The target was a bacterial GYD domain-containing protein.

Target sequence: MPTYCMLINFTDQGIRTIRDGGKRIDAGRELAKSLGLTLDKLDLCMGPYDVLVHMTAPNDEAVAKFVLALASRGNVRTTTMKTFSEQEYRKMLAELPPA

Starting minibinder sequence: SLSPEERRVRELIAKLGIPDEEASEEERESLRRLLELAERAYVGGDPEAAEEFMRLADEIAARHPRFDPDVLFFLAIALAIEQAEER

The predicted pose of the binder on its target:
Amino acid sequence: MPTYCMLINFTDQGIRTIRDGGKRIDAGRELAKSLGLTLDKLDLCMGPYDVLVHMTAPNDEAVAKFVLALASRGNVRTTTMKTFSEQEYRKMLAELPPA
Amino acid sequence: SLSPEERRVRELIAKLGIPDEEASEEERESLRRLLELAERAYVGGDPEAAEEFMRLADEIAARHPRFDPDVLFFLAIALAIEQAEER
């Protein structure tokens, strides 16, 4: 299954209500599960982003639906990237045409 | 045994972390309406239901401060999708 990385920043609204963050994470996992996603890793970050999430999803549409539902509440802004593992990357390199 | 609708309301109460006996009838009715709208919006594709659903989550949280409106929003969608898939 394809994998993705989502970088999250709290909005002003999101940080003001941060005490509810744990319950929101739990509810977000339930939503992700219903859309066929698995949140493989979720970390709080220091720096230009606030949360890092690694996800496995069946397709791009499932990720887009999750991002739209998550962001529609106004607590976060997201930046999402499709990722390939090192193993997948090495396989792509090996399949390039000869020089 | 409980109707499918009553089971969903009790499941939502449990996911909200509330003992079933502590949920008032007013709260149950509010959550029932929320789940009905979530199903119409996200399973039925009804755009008017989607607009009402977004407003109702905020209205419930305003009336019942122990409910977080985002938690209500996410859980209601999740339960609606799961119920549709169980059919």
């Amino acid at each position: 299954m394809p994998t993705y990385c989502m970088l999250i920043n709290f909005t002003d609204q999101g940080i003001r209500t941060i005490r509810d963050g744990g319950k929101r994470i739990d509810a977000g996992r339930e939503l992700a599960k219903s859309l066929g996603l698995t949140l493989d890793k979720l970390d709080l970050c220091m720096g230009p982003y606030d949360v890092l999430v690694h996800m496995t999803a069946p397709n791009d549409e499932a990720v887009a639906k999750f991002v739209l539902a998550l962001a529609s509440r106004g607590n976060v802004r997201t930046t999402t990237m499709k990722t390939f593992s090192e193993q997948e990357y090495r396989k792509m390199l090996a399949e390039l045409p000869p020089a | 045994s409980l109707s499918p609708e009553e089971r969903r309301v009790r499941e939502l109460i449990a996911k909200l972390g509330i003992p079933d006996e502590e949920a008032s009838e007013e709260e149950r009715e509010s959550l029932r309406r929320l789940l009905e709208l979530a199903e119409r919006a996200y399973v039925g594709g009804d755009p008017e239901a989607a607009e009402e659903f977004m407003r109702l989550a905020d209205e419930i949280a305003a009336r019942h401060p122990r409910f977080d409106p985002d938690v209500l929003f996410f859980l209601a969608i999740a339960l609606a999708i799961e119920q549709a898939e169980e059919r």

All structures and binding outcomes described here were predicted by computation, and none has been measured.

With D58A/D68N/A78Y in the binder, the predicted interaction with the target was severely undermined. In the starting design, binder D58 and D68 formed salt bridges with target R73 and R24 respectively, and binder A78, on helix 4, lay against target E30. The mutant could not be placed reliably on the target. Losing the negative charges or crowding position 78 could each have been responsible, and the starting design was retained.

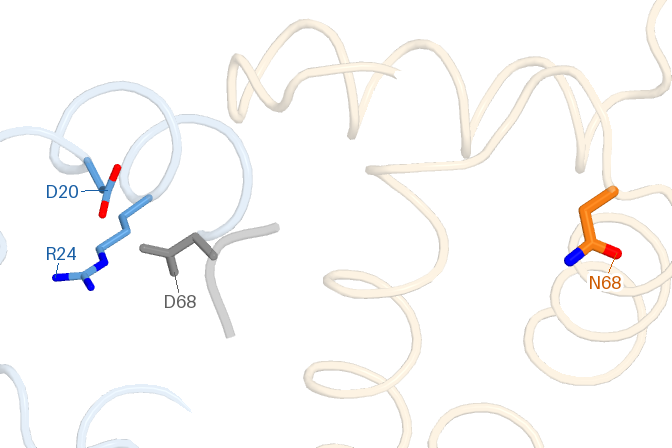
D68N overlaid on the earlier design's pose near target D20 and R24, with the old side chain in gray, the new one in orange and target residues in blue. These views use one predicted model apiece and draw its polar contacts as dashes; some don't hold up in repeat predictions, and the text doesn't count them.

Comparing D68E/P69W/F73Q with the starting design gave the starting design a large advantage in predicted binding. Binder F73 had rested against target R73, which binder P69 only grazed. Glutamate preserved the charge at loop position 68, but the mutant had no dependable binding pose, so the longer acid, the added bulk and the lost ring could not be assessed separately.

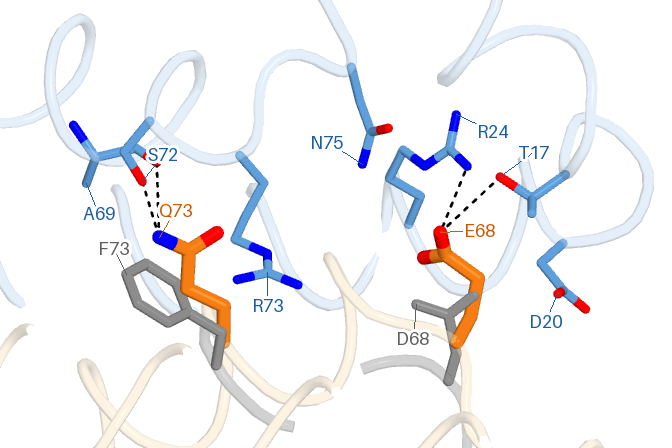
D68E and F73Q, shown with target residues including D20, R24 and R73.

V71Y was predicted to destabilize the complex greatly. Binder V71, early in helix 4, had fitted against target K23, R24 and A27, and no convincing complex emerged with tyrosine in its place. The likely reason was that a site suited to a compact side chain had too little room for an aromatic ring.

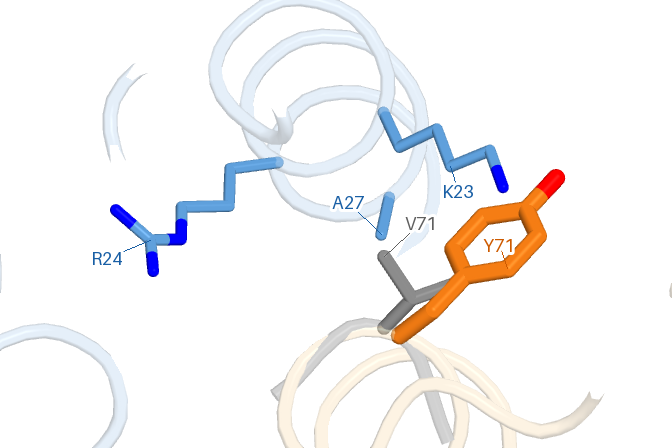
V71Y beside target K23, R24 and A27.

Against the target, the I81W mutant was predicted to perform far better than the starting design. Late in helix 4, isoleucine had touched target S34 and L35, whereas tryptophan lay against target L31 and L35. Its broad ring probably covered this hydrophobic pair more fully. Elsewhere, binder M54 gained packing against target R73, and binder D68 against target R24. I81W was carried forward.

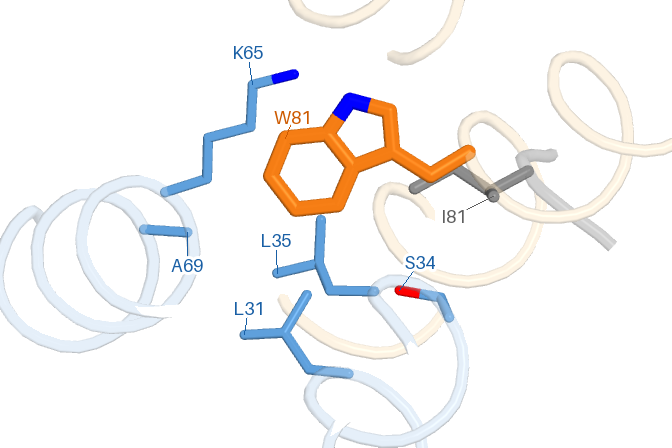
I81W with target L31, S34, L35, K65 and A69.

The D68N/F74Y/E85R mutant performed better in the predictions than the best design so far. Binder N68 gave up the salt bridge to target R24, but replaced a close approach of like charges with a hydrogen bond to target D20. On helix 4, binder Y74 kept the ring's contacts with target A27 and L70, exchanged target L31 for R73, and added a hydrogen bond to the backbone of target L70. Binder R85 hydrogen-bonded to the backbone of target K33 and S34, where glutamate had made no lasting contact.

The new hydrogen bonds plausibly outweighed some packing lost by binder M54, D70 and V71, although no single mutation could be credited. All three were carried forward alongside I81W.

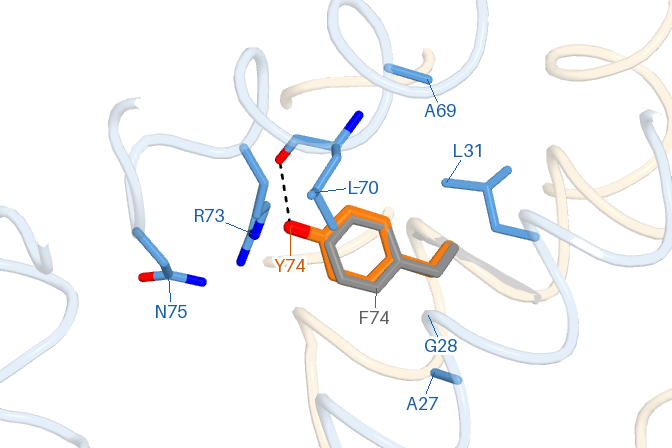
F74Y among target residues including A27, L31, L70 and R73.

Once K15Y/W81E/E82Q was introduced, the modelled interaction was much weaker than in the best design so far, and no reliable pose was found. Binder K15, on helix 1, had formed a salt bridge with target E30, while binder W81 by now contacted target L31, L35, K65 and A69. Binder E82 had only brushed target S34. Breaking the salt bridge and putting a charge on a largely nonpolar patch were both plausible causes.

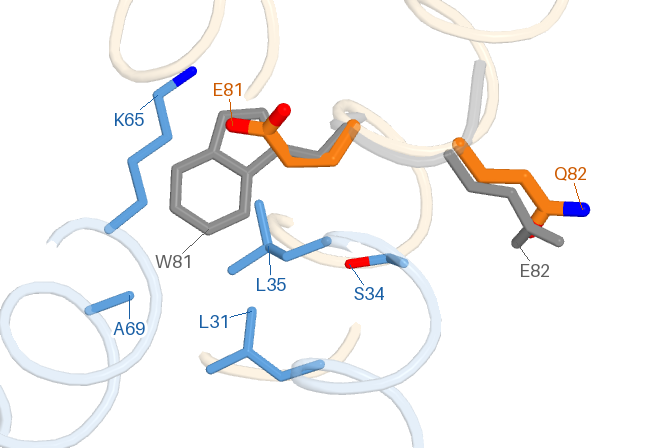
W81E and E82Q with target L31, S34, L35, K65 and A69.

W81Y versus the best design so far was roughly a tie in predicted binding. Tyrosine held on to target L31 and L35 and touched target S34 in place of K65 and A69. Binder Y42 also gained packing against target A69 and a hydrogen bond to target S72, while binder E82 came near the like charge of target E30. Another large aromatic ring therefore seemed able to serve here, but tryptophan was kept.

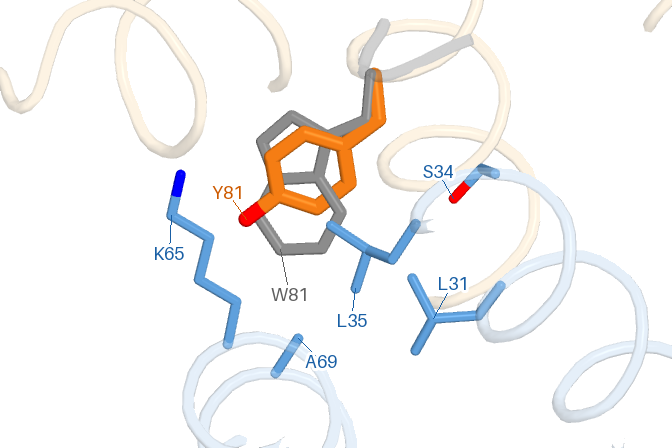
W81Y beside target L31, S34, L35, K65 and A69.

The computed effect of D58A/A78Y/R85E was a large destabilization of the complex, leaving no trustworthy pose. The mutations removed the helix 3 acid that paired with target R73, enlarged an alanine lying against target E30 and L31, and reversed the charge of the residue bonded to the backbone of target K33 and S34. Any of these could have contributed, and none was kept.

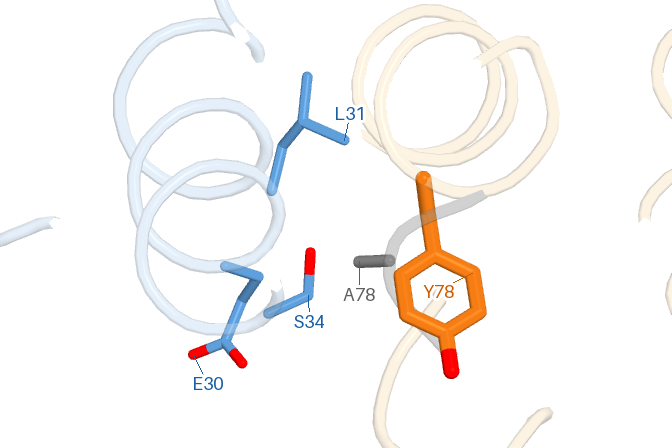
A78Y overlaid on the earlier design's pose, with target E30, L31 and S34.

The Y74I mutant was expected to bind less well than the best design so far. Isoleucine touched target A27 and L31, but lacked tyrosine's packing against target L70 and R73 and its backbone hydrogen bond. Other contacts shifted in both directions: binder M54 gained target R73, for example, while binder V71 lost target A27. Hydrophobicity alone apparently could not replace the reach and hydroxyl group of tyrosine, which stayed.

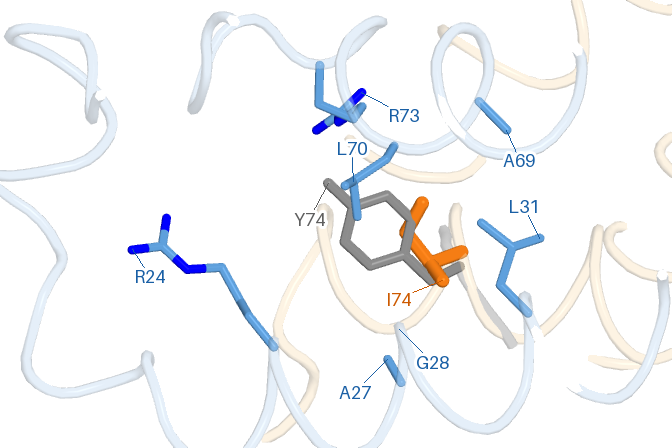
Y74I with target residues including A27, L31, L70 and R73.

In the calculations, the E29A/A78Y/W81I mutant performed far worse than the best design so far and had no well-defined position on the target. Binder E29, on helix 2, had made no stable target contact. Suspicion therefore fell more on the added bulk at position 78 and the missing ring at position 81, both next to target L31.

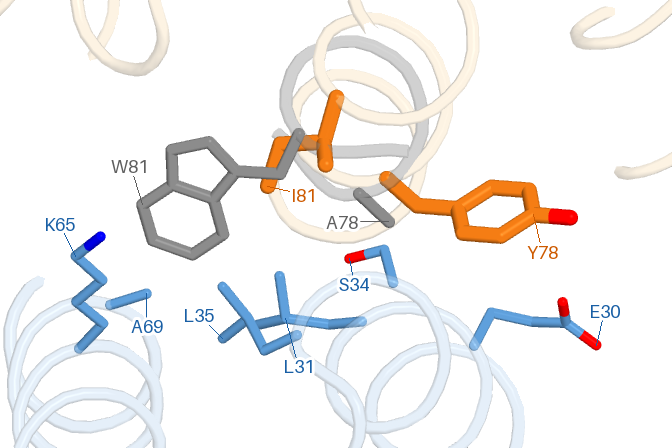
W81I and A78Y with target E30, L31, S34, L35, K65 and A69.

With I13L/A78Y/W81I, the predicted interaction was sharply weakened relative to the best design so far, again without a reliable pose. Binder I13, on helix 1, had no persistent contact with the target. Seeing the same result with a different third mutation pointed to the shared A78Y/W81I pair, without separating its two members.

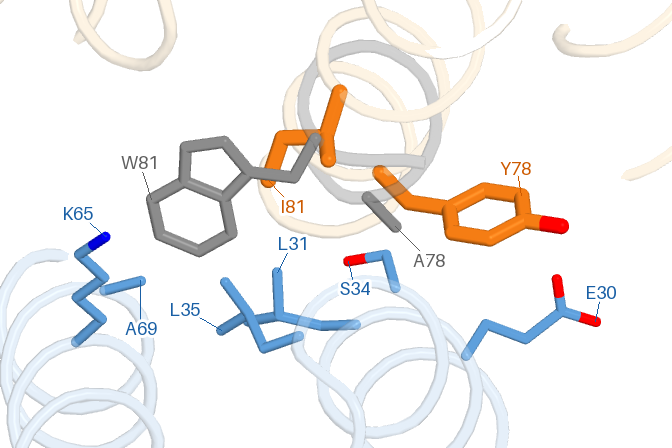
W81I and A78Y near target residues including E30, L31 and L35.

Between W81L and the best design so far, predicted binding strongly favored the latter. Leucine touched target S34 and L35, as the original isoleucine had, and lost target L31, K65 and A69. Binder R85 also lost its hydrogen bond to the backbone of target K33. Together with the tolerated tyrosine, this suggested that the patch needed a broad aromatic face that a branched aliphatic chain could not supply.

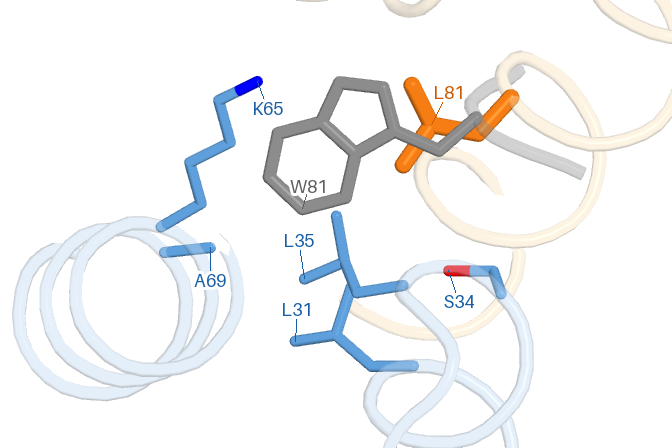
W81L with target L31, S34, L35, K65 and A69.

E25P left the predicted stability of the complex about unchanged. Neither glutamate nor proline at this helix 2 position made sustained contact with the target. Binder E82 gained packing against target S34, while binder R85 lost its hydrogen bond to target K33. The best design so far stayed as it was.

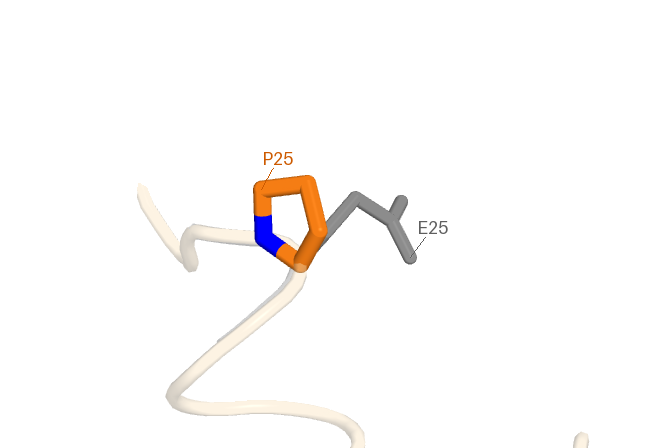
E25P in the binder, with no target residue near enough to be drawn.

Against the target, the L2I/V71D/W81I mutant was predicted to fare much worse than the best design so far, and its placement was uncertain. Binder L2, in a loop, had no regular target contact, but binder V71 had packed against target K23 and A27. Aspartate probably suited that close nonpolar contact poorly despite the nearby lysine, although losing binder W81 might alone have explained the result.

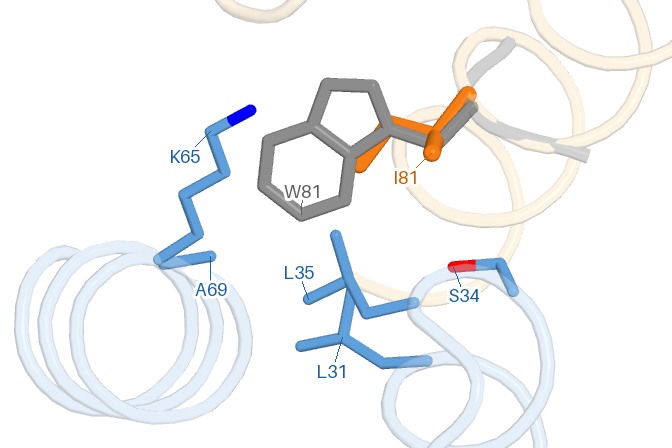
W81I beside target L31, S34, L35, K65 and A69.

The D70H/V71W/L75H mutant performed far worse in the modelling than the best design so far, yielding no credible complex. Binder D70 had formed salt bridges with target R24 and R73 and a hydrogen bond with target N75, and a mostly neutral histidine would be unlikely to replace that charge pairing. Binder V71 and L75 had both lain against target A27, so extra bulk and polarity there may have added to the loss.

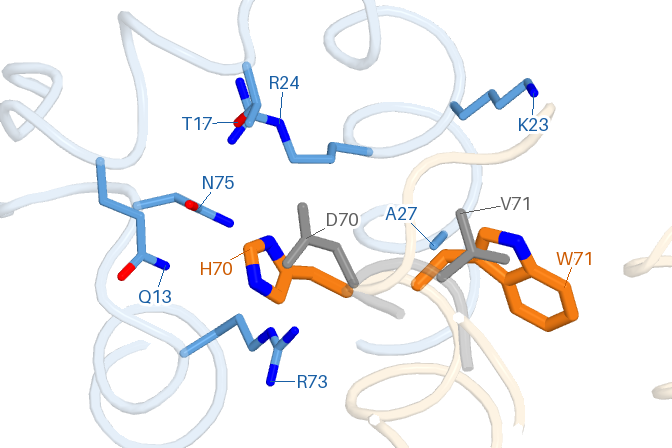
D70H and V71W overlaid on the earlier design's pose, with target residues including K23, R24, A27, R73 and N75.

Once A78N was made, the computed interaction fell far below that of the best design so far. Asparagine kept alanine's contacts with target E30 and L31, reached target S34 and hydrogen-bonded to the backbone of target E30. Binder E82 also gained target S34, while binder R85 lost its bond to target K33. These contacts did not explain so large a drop. One possibility was that a larger, polar side chain was costly to bury between closely packed helices.

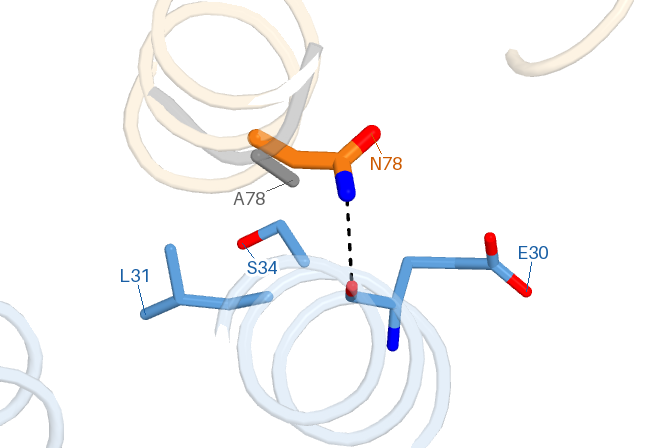
A78N with target E30, L31 and S34.

Setting F73D against the best design so far left the mutant at a large disadvantage in predicted binding. Aspartate still lay against target R73 and even formed a salt bridge with it. However, binder D70 lost its packing against target R24, and binder V71 lost target A27, despite new packing by binder M54, N68 and P69. Since target R73 already paired with binder D58 and D70, another acid may have offered less than the ring it replaced.

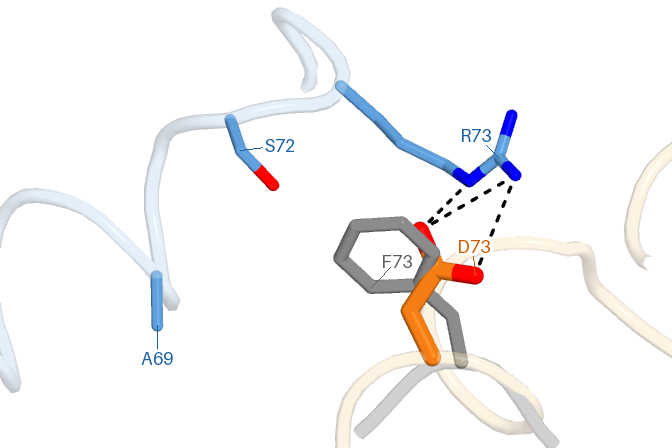
F73D beside target A69, S72 and R73.

R8Q/E25P/F53L was predicted to stabilize the complex relative to the best design so far. These binder positions, on helices 1, 2 and 3 respectively, made no consistent target contact before or after mutation. Binder M54, next to the new leucine, gained packing against target S72 and R73, which suggested an indirect effect through the binder's own structure. E25P alone had been about neutral, but the contributions within this combination were not separated. All three were carried forward.

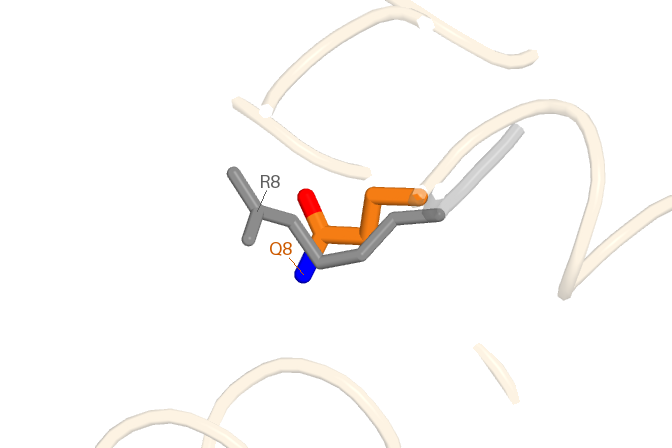
R8Q in the binder, with no target residue close enough to be shown.

The Y42V/A78R/R85K mutant was expected to perform far worse against the target than the best design so far, and no dependable pose was obtained. Binder Y42 had only skimmed target A69 and S72, and binder R85 had hydrogen-bonded to the backbone of target K33. Arginine at binder position 78 might in principle have paired with target E30, but the result matched every other enlargement of that alanine. Crowding was a reasonable inference, though the other two mutations could also have mattered.

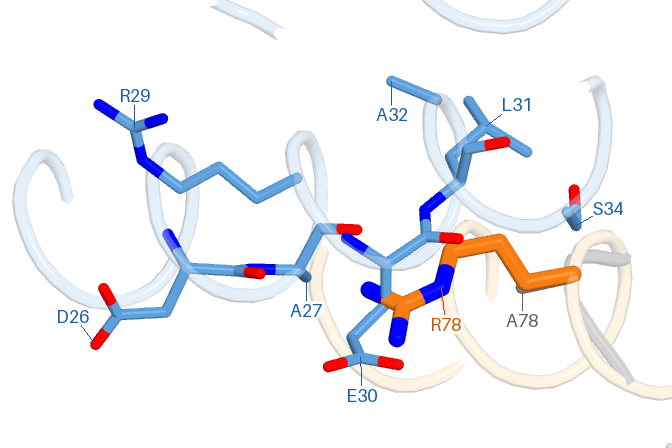
A78R overlaid on the earlier design's pose, with target residues including E30, L31 and S34.

The best design overall carried R8Q/E25P/F53L/D68N/F74Y/I81W/E85R. It was predicted to bind far better than the starting design, and its interface was modelled with confidence.

Final sequence: SLSPEERQVRELIAKLGIPDEEASPEERESLRRLLELAERAYVGGDPEAAEELMRLADEIAARHPRFNPDVLFYLAIALAWEQARER

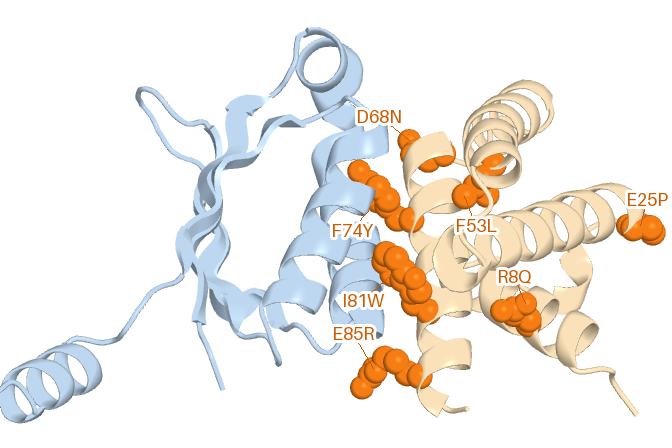
The whole final complex, with the target in pale blue, the binder in pale orange and the side chains that differ from the start as orange spheres.

The predictions favored a binder whose helix 4 carried most of the interface, combining aromatic rings with compact side chains. Binder position 81 did best with tryptophan or tyrosine over target L31 and L35. At binder position 74, tyrosine was preferred to isoleucine, packing against target A27, L31, L70 and R73 and bonding to the backbone of target L70. Phenylalanine was preferred to aspartate at binder position 73. Binder V71 and A78 appeared to need to stay small, with binder L75 and I77 completing the nonpolar surface.

Around this core, the favored design kept acids at binder positions 58 and 70 for target R73, with the latter also reaching target R24, and lysine at binder position 15 for target E30. Binder N68 and R85 supplied hydrogen bonds to target D20 and the backbone of target K33. These polar positions were only ever changed in combinations, so their individual worth remained uncertain. Mutations outside the contact surface also helped as a group, possibly by settling binder M54 against target S72 and R73.

The predictions argued against bulkier or more polar residues at binder positions 71 and 78, and against replacing the rings at 74 and 81 with aliphatic chains. They also disfavored trading a well-fitted nonpolar residue for an extra hydrogen bond or salt bridge, as in A78N and F73D.